Q: What is the starting design, and how does it sit on its target?
The target, a GrpE protein homolog from Trichoplax: MSIRSLSQYRTKLTNTSTNPEDQSSKKDSAEADANIAQIQEELRETRDKYLRTLAEIENMRERTVRQINDAKMYAIQNFSKDIIAVADILEKATESVPQQEIASAAANQHFKSLYEGLKLTESQLQKVFSAHGLRKIYPINEKFDPNFHEALFQVENGEKPDGSIAQVSKAGYLLHGRTLRPAMVGVTKAP
The starting 63-residue minibinder: SNSYEDALKEIARKLFLLLARFFKAAGMPDDRIFSLLYDMFKEEFPFMSDDELRRIWDEFRRQ

Predicted structure:
Amino acid sequence: MSIRSLSQYRTKLTNTSTNPEDQSSKKDSAEADANIAQIQEELRETRDKYLRTLAEIENMRERTVRQINDAKMYAIQNFSKDIIAVADILEKATESVPQQEIASAAANQHFKSLYEGLKLTESQLQKVFSAHGLRKIYPINEKFDPNFHEALFQVENGEKPDGSIAQVSKAGYLLHGRTLRPAMVGVTKAP
Amino acid sequence: SNSYEDALKEIARKLFLLLARFFKAAGMPDDRIFSLLYDMFKEEFPFMSDDELRRIWDEFRRQ
């Protein structure tokens, strides 16, 4: 009697091996694989977006650094455009004294001292300009170059090469080698 | 209209007064001095109003 009971028990365990639970387990494994694949796809998309954002940030950073460097070099550009008027006025003021009044002022030591003081001030202003990258150009007798000069008129002169600068009406200025204001000139025209 | 523009106007004012004294010492009559300086400063400092230049000239004449 006892042996039959053990045999029935073993047979019962063997017969449960092909139940619907095995088919349900395969379905659950397929759904888990599909869920894992979806999560992996979302992770990949998120990683790609992150990498693109990092590249955009680096491109923005590089552009910003270039803009800062340009701003540092030319920070004084508007100031320089305005302050060269002081140099122009000093030059015009000393040129406005006629030779007759200079000869009369040669007997007047106070006026001569003031005139020499204005010339010294003009020279010192140009030294300060040059120390900050602001350089005067006065291209008398040089070859005309449209990058640095503006021709206002032509001067008929057979003695000088074609396209030489015969007269400078207004000095030009460069800021760190870039034209801030061209020299305003009269150029020779060969006959 | 900021501290930068005010600084430029102050430089222009001091330069105007300096050059007025220079031309006076050269013997130039006052009306010629003002006419010359007005033309120079309007060309070189166009942001200076006529009233501003007149006030600077009146300051010179009081000295």

A: Two binder helices and a loop lie against a mostly helical surface. The first helix runs from the target's Phe79 to a hydrophobic patch around Phe111, while the second meets the target's Ile89, Lys92 and Lys170. Residues numbered above 63 are always the target's. All structures and effects on binding here come from computation, not experiment.

Q: What happens with Tyr4 to Leu plus Glu44 to Leu?

A: The pair is predicted to be deleterious. Tyr4, in the first helix, hydrogen-bonds to Asp82 and the backbone of Asn78 and Phe79. Glu44, in the second, forms salt bridges with Lys92 and Lys170. Leucine side chains can do neither, and the mutant has no reliable placement.

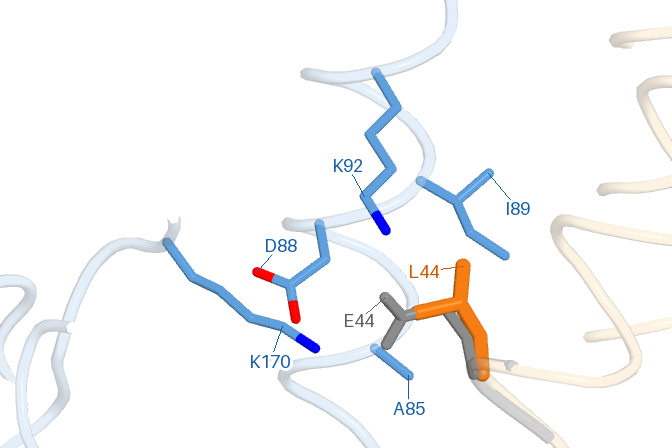
Glu44 to Leu, overlaid on the earlier pose near Lys92 and Lys170, with the old side chain gray, the new orange and target residues blue. In every panel, a dashed line is a polar contact in that particular model; the text goes by what most predictions agree on, which may be fewer bonds.

Q: And Tyr4 to Trp with Glu43 to Gln?

A: These are expected to hurt. Tryptophan lacks tyrosine's hydroxyl, and glutamine lacks the charge that pairs Glu43, in the second helix, with Lys92 and Lys170. Either loss could explain the uncertain pose.

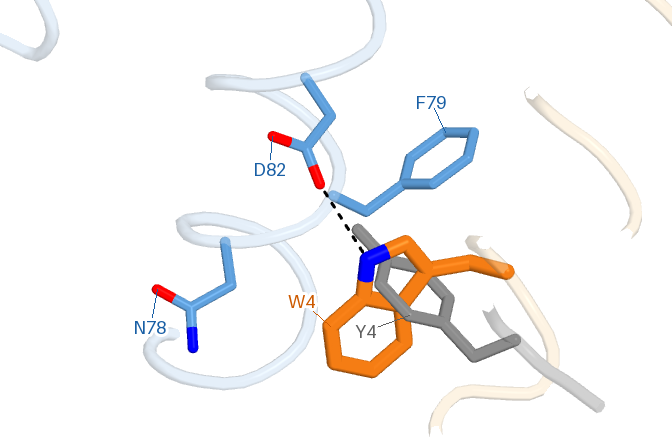
Tyr4 to Trp beside the target's Asn78, Phe79 and Asp82.

Q: What if Leu18 and Phe22 both become Met?

A: The predicted effect is deleterious. In the first helix, Leu18 rests on Leu118, and Phe22 nestles among Val97, Phe111, Leu114, Tyr115 and Leu118. Flexible methionines may fill this patch poorly, though no dependable pose shows it.

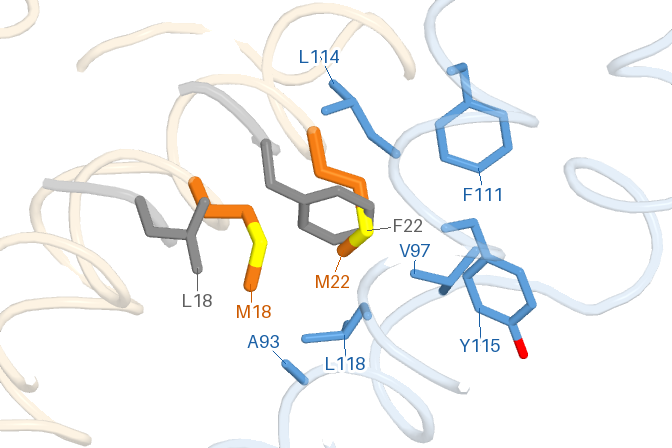
Leu18 to Met and Phe22 to Met near the target's Val97, Phe111 and Leu118.

Q: How does Glu44 to Asp fare?

A: It is expected to hurt, leaving the pose unresolved. Besides reaching the lysines, Glu44 lies against Ala85, Ile89 and the like-charged Asp88. Aspartate keeps the charge but is a carbon shorter, so reach probably matters too.

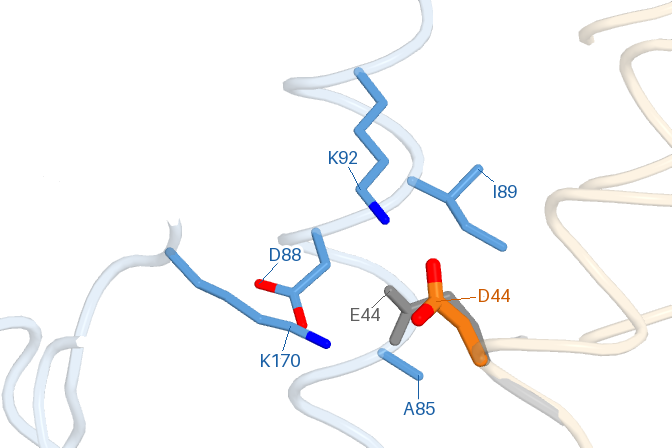
Glu44 to Asp, overlaid on the earlier pose near Asp88, Lys92 and Lys170.

Q: What about Leu8 to Ile with Met40 to Tyr?

A: This mutant is predicted to be deleterious. Leu8, in the first helix, touches Asp82; Met40, in the second, lies over Lys92 and Ala93. Earlier branching or a rigid ring might spoil those fits, but the new contacts are uncertain.

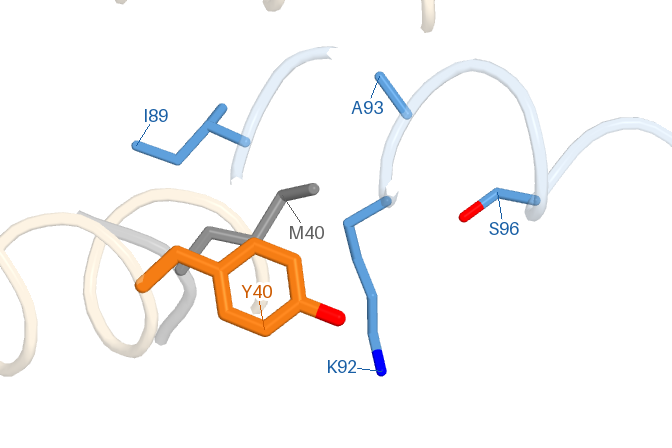
Met40 to Tyr beside the target's Lys92 and Ala93.

Q: And Phe41 to Tyr with Phe45 to His?

A: Together they are expected to hurt. Phe41, in the second helix, and Phe45, in the following loop, both cover Ile89, and Phe45 also meets Ala85. More polar rings may suit these nonpolar partners less, and no convincing pose emerges.

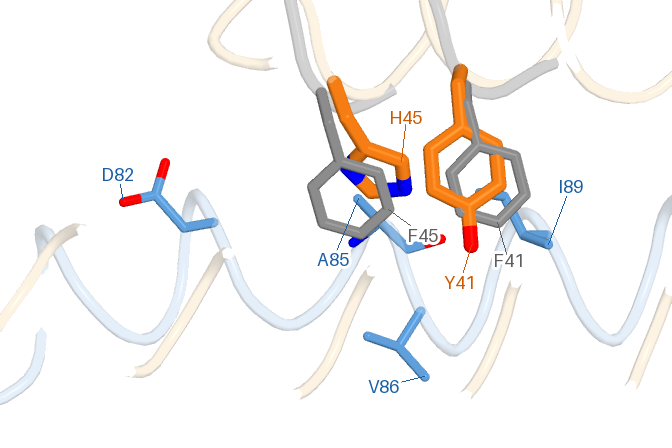
Phe41 to Tyr and Phe45 to His, overlaid on the earlier pose near Ala85 and Ile89.

Q: What does Glu44 to Val do?

A: It is predicted to be deleterious, with an unsettled pose. Valine removes the possible repulsion from Asp88, but offers neither the charge nor the reach to engage the lysines.

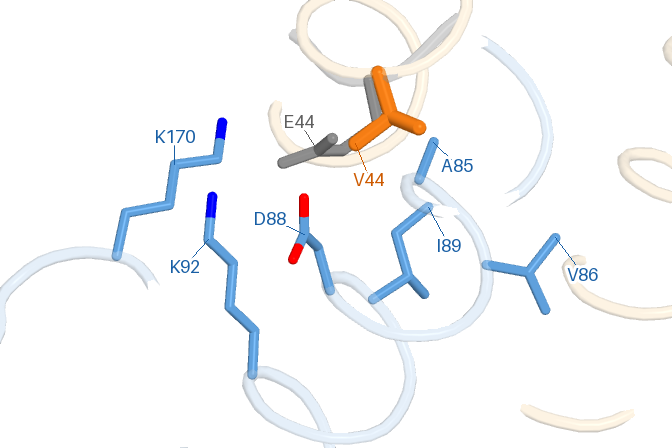
Glu44 to Val, overlaid on the earlier pose near Asp88, Lys92 and Lys170.

Q: And Phe41 to Val?

A: That change is expected to hurt. Valine is hydrophobic but much smaller, so covering Ile89 may require the full nonpolar ring. The mutant cannot be placed reliably.

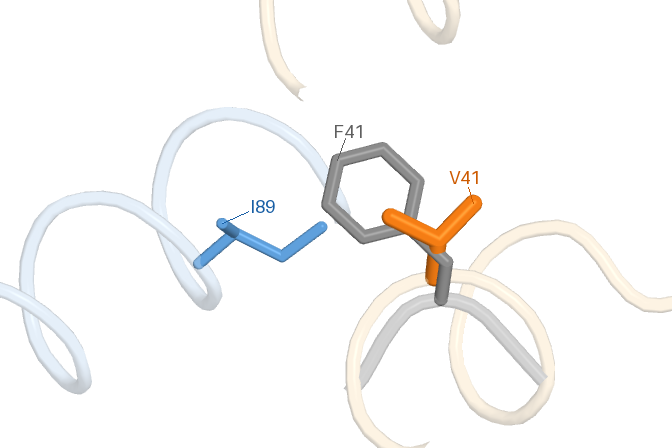
Phe41 to Val beside the target's Ile89.

Q: How about Leu15 to Gln?

A: The prediction is deleterious. Leu15 sits midway along the first helix against Val86 and Ile89, which offer a polar amide no side-chain partner. That may explain the doubtful pose.

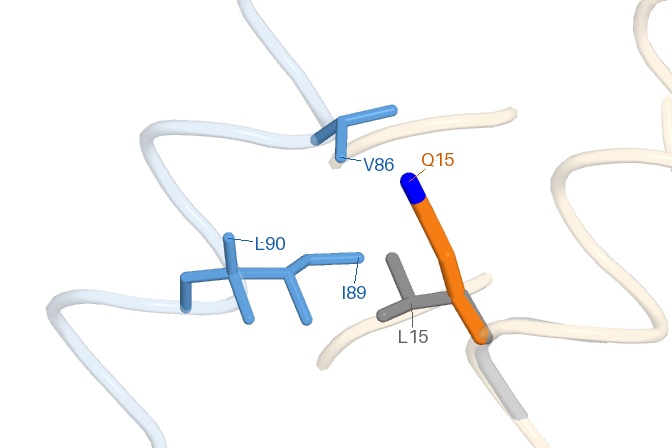
Leu15 to Gln, overlaid on the earlier pose near Val86, Ile89 and Leu90.

Q: And Leu15 to Ile with Phe22 to Trp?

A: They are expected to hurt, and again the pose is uncertain. Both stay hydrophobic, so shape may matter: isoleucine branches differently beside Val86, and tryptophan could crowd the Phe111 patch. Neither can be blamed individually.

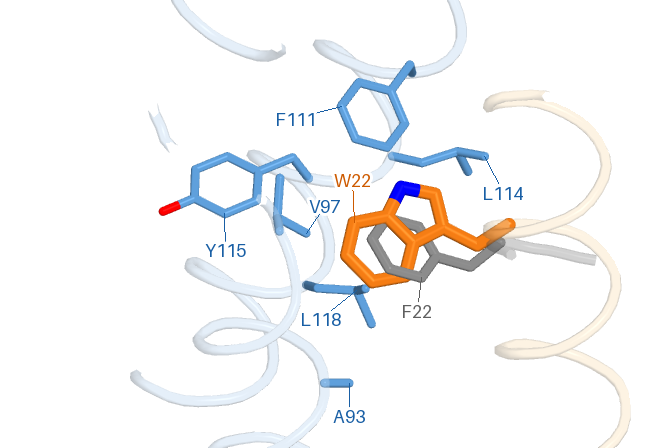
Phe22 to Trp among the target's Val97, Phe111, Leu114, Tyr115 and Leu118.

Q: What happens with Leu36 to Lys?

A: This is predicted to be beneficial and replaces the starting design as the best design so far. Leu36, in the second helix, only grazes Ser96, whereas lysine lies against it. Its longer reach and polar tip plausibly suit the serine.

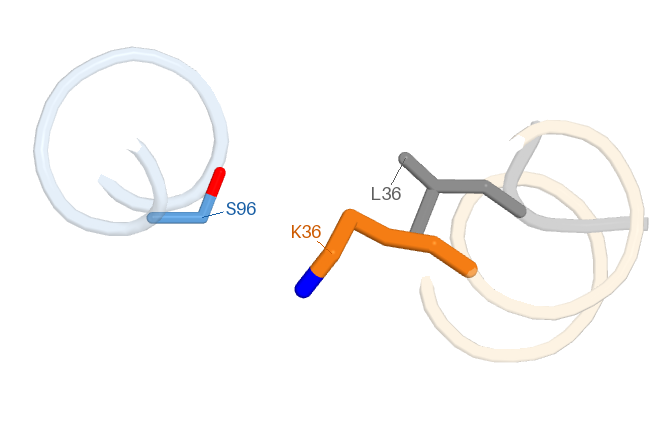
Leu36 to Lys beside the target's Ser96.

Q: With that in place, what about Glu44 to Ile?

A: It is expected to hurt greatly, and no trustworthy pose remains. Isoleucine might suit neighboring Ile89, but that apparently cannot make up for the salt bridges to Lys92 and Lys170.

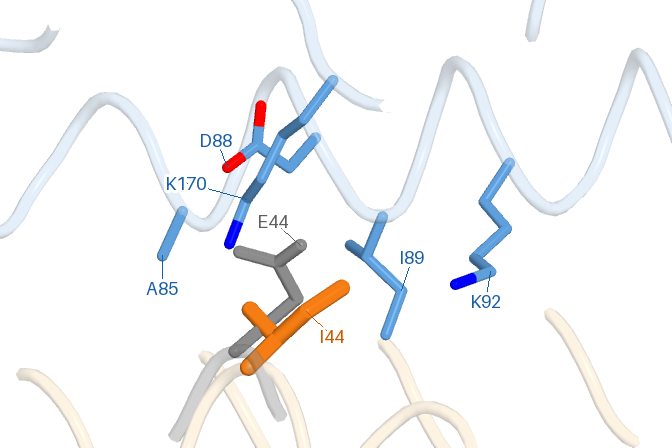
Glu44 to Ile near the target's Ile89, Lys92 and Lys170.

Q: And Ile11 to Leu with Glu43 to Asp?

A: The pair is expected to help, so both carry forward. In the first helix, Ile11 brushes Val86, and leucine brushes Ile83 as well. Asp43 keeps the salt bridges to Lys92 and Lys170. Such similar contacts do not explain the gain or show which change supplies it.

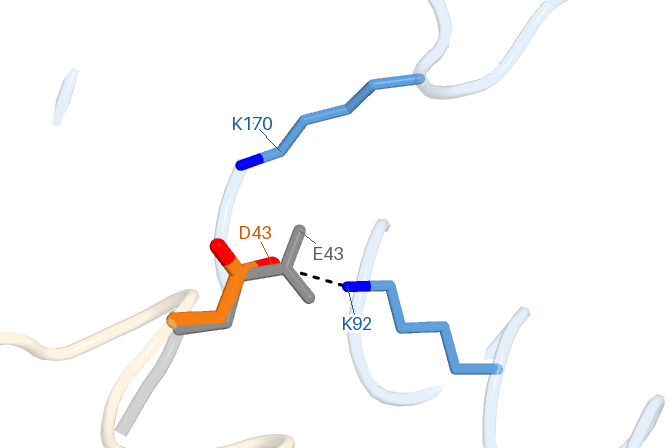
Glu43 to Asp beside the target's Lys92 and Lys170.

Q: What about Phe41 to Ser with Glu44 to Tyr?

A: These are predicted to be strongly deleterious against the best design so far. Serine removes the ring covering Ile89, and tyrosine removes a charge facing the lysines. Both losses probably contribute, though the new arrangement is unclear.

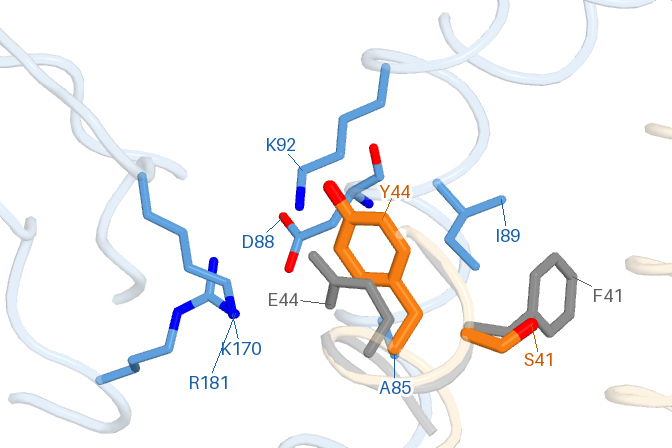
Phe41 to Ser and Glu44 to Tyr, overlaid on the earlier pose near Ile89, Lys92 and Lys170.

Q: How does Arg21 to Glu fare?

A: It is predicted to be beneficial and is kept. Arg21, in the first helix, hardly meets Leu114, while glutamate hydrogen-bonds to His110, a natural partner for a carboxylate. The binder's Leu11 also settles against Val86.

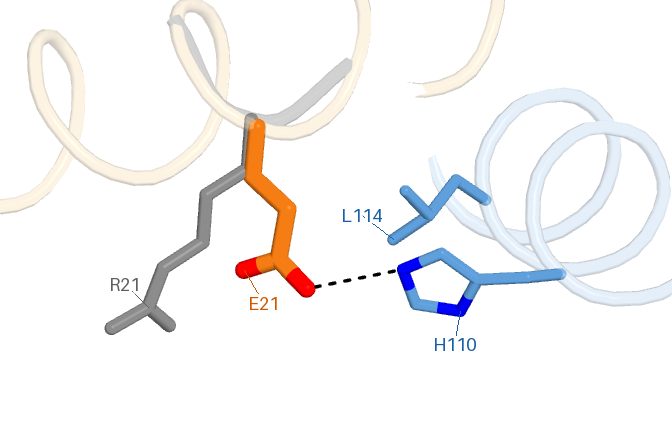
Arg21 to Glu near the target's His110 and Leu114.

Q: And Met28 to Trp?

A: This change is expected to help and joins the best design so far. Met28, in the loop between the helices, has no lasting target contact. Tryptophan lies on Ser96 and Val97 and hydrogen-bonds to Glu101, presumably through its ring nitrogen. Elsewhere in the binder, Phe23 reaches Val97 and Arg32 forms a salt bridge with Glu101, although Leu15 leaves Ile89.

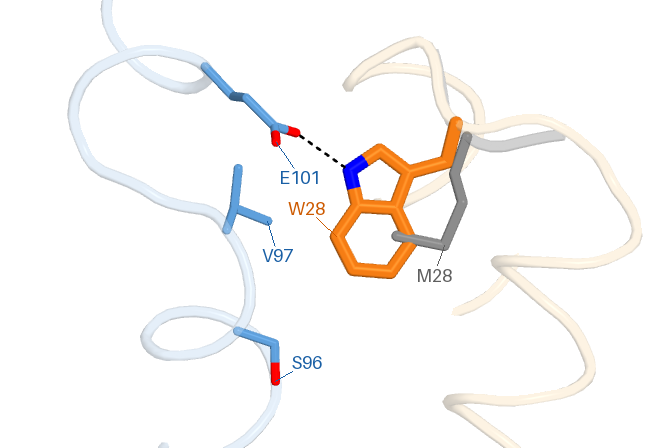
Met28 to Trp beside the target's Ser96, Val97 and Glu101.

Q: What does Leu19 to Asn do?

A: It is predicted to be neutral and is not kept. Leu19, in the first helix, rests on Ala93 and Leu118; asparagine only skims those and Ile89. The contacts do not explain why looser packing costs so little.

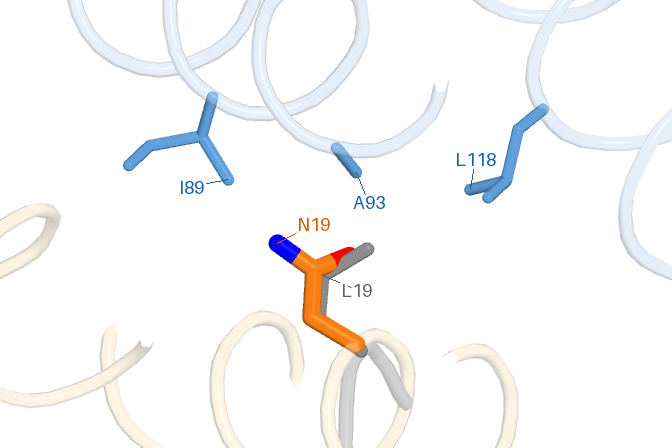
Leu19 to Asn near the target's Ile89, Ala93 and Leu118.

Q: Which design is best overall?

A: The one combining Ile11 to Leu, Arg21 to Glu, Met28 to Trp, Leu36 to Lys and Glu43 to Asp. It is predicted to bind far better than the start, with a confidently modelled interface in which Lys36 also hydrogen-bonds to Ser96.
Its sequence: SNSYEDALKELARKLFLLLAEFFKAAGWPDDRIFSKLYDMFKDEFPFMSDDELRRIWDEFRRQ

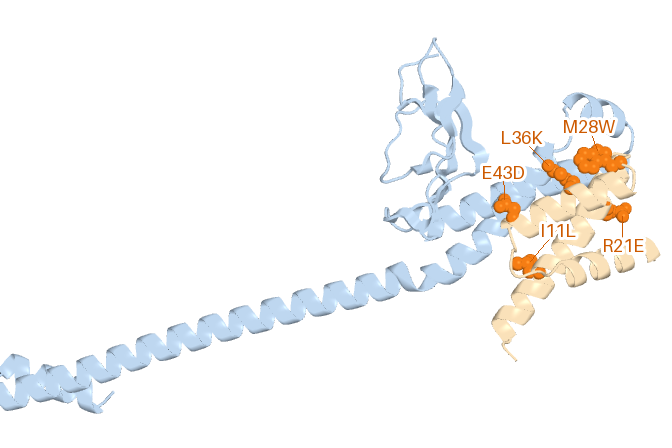
The final complex, with the target pale blue, the binder pale orange and the changed side chains as orange spheres.

Q: What does this target want from a binder?

A: The predictions favor a closely fitted hydrophobic face: Leu15 on Val86, Phe41 and Phe45 on Ile89, and Leu18 and Phe22 in the patch around Phe111 and Leu118. Facing Lys92 and Lys170, they favor acidic side chains, with aspartate acceptable at binder position 43 but glutamate preferred at 44. Around that core, they reward side chains that reach polar partners: Glu21 for His110, Lys36 for Ser96, and Trp28 for Glu101, with its ring on Val97.

They argue against shortening or neutralizing Glu44, shrinking Phe41, or making Leu15 polar. The binder's Tyr4, Leu8, Leu18, Phe22, Met40 and Phe45 also seem worth keeping, although each is changed only in a pair, so its individual importance is uncertain.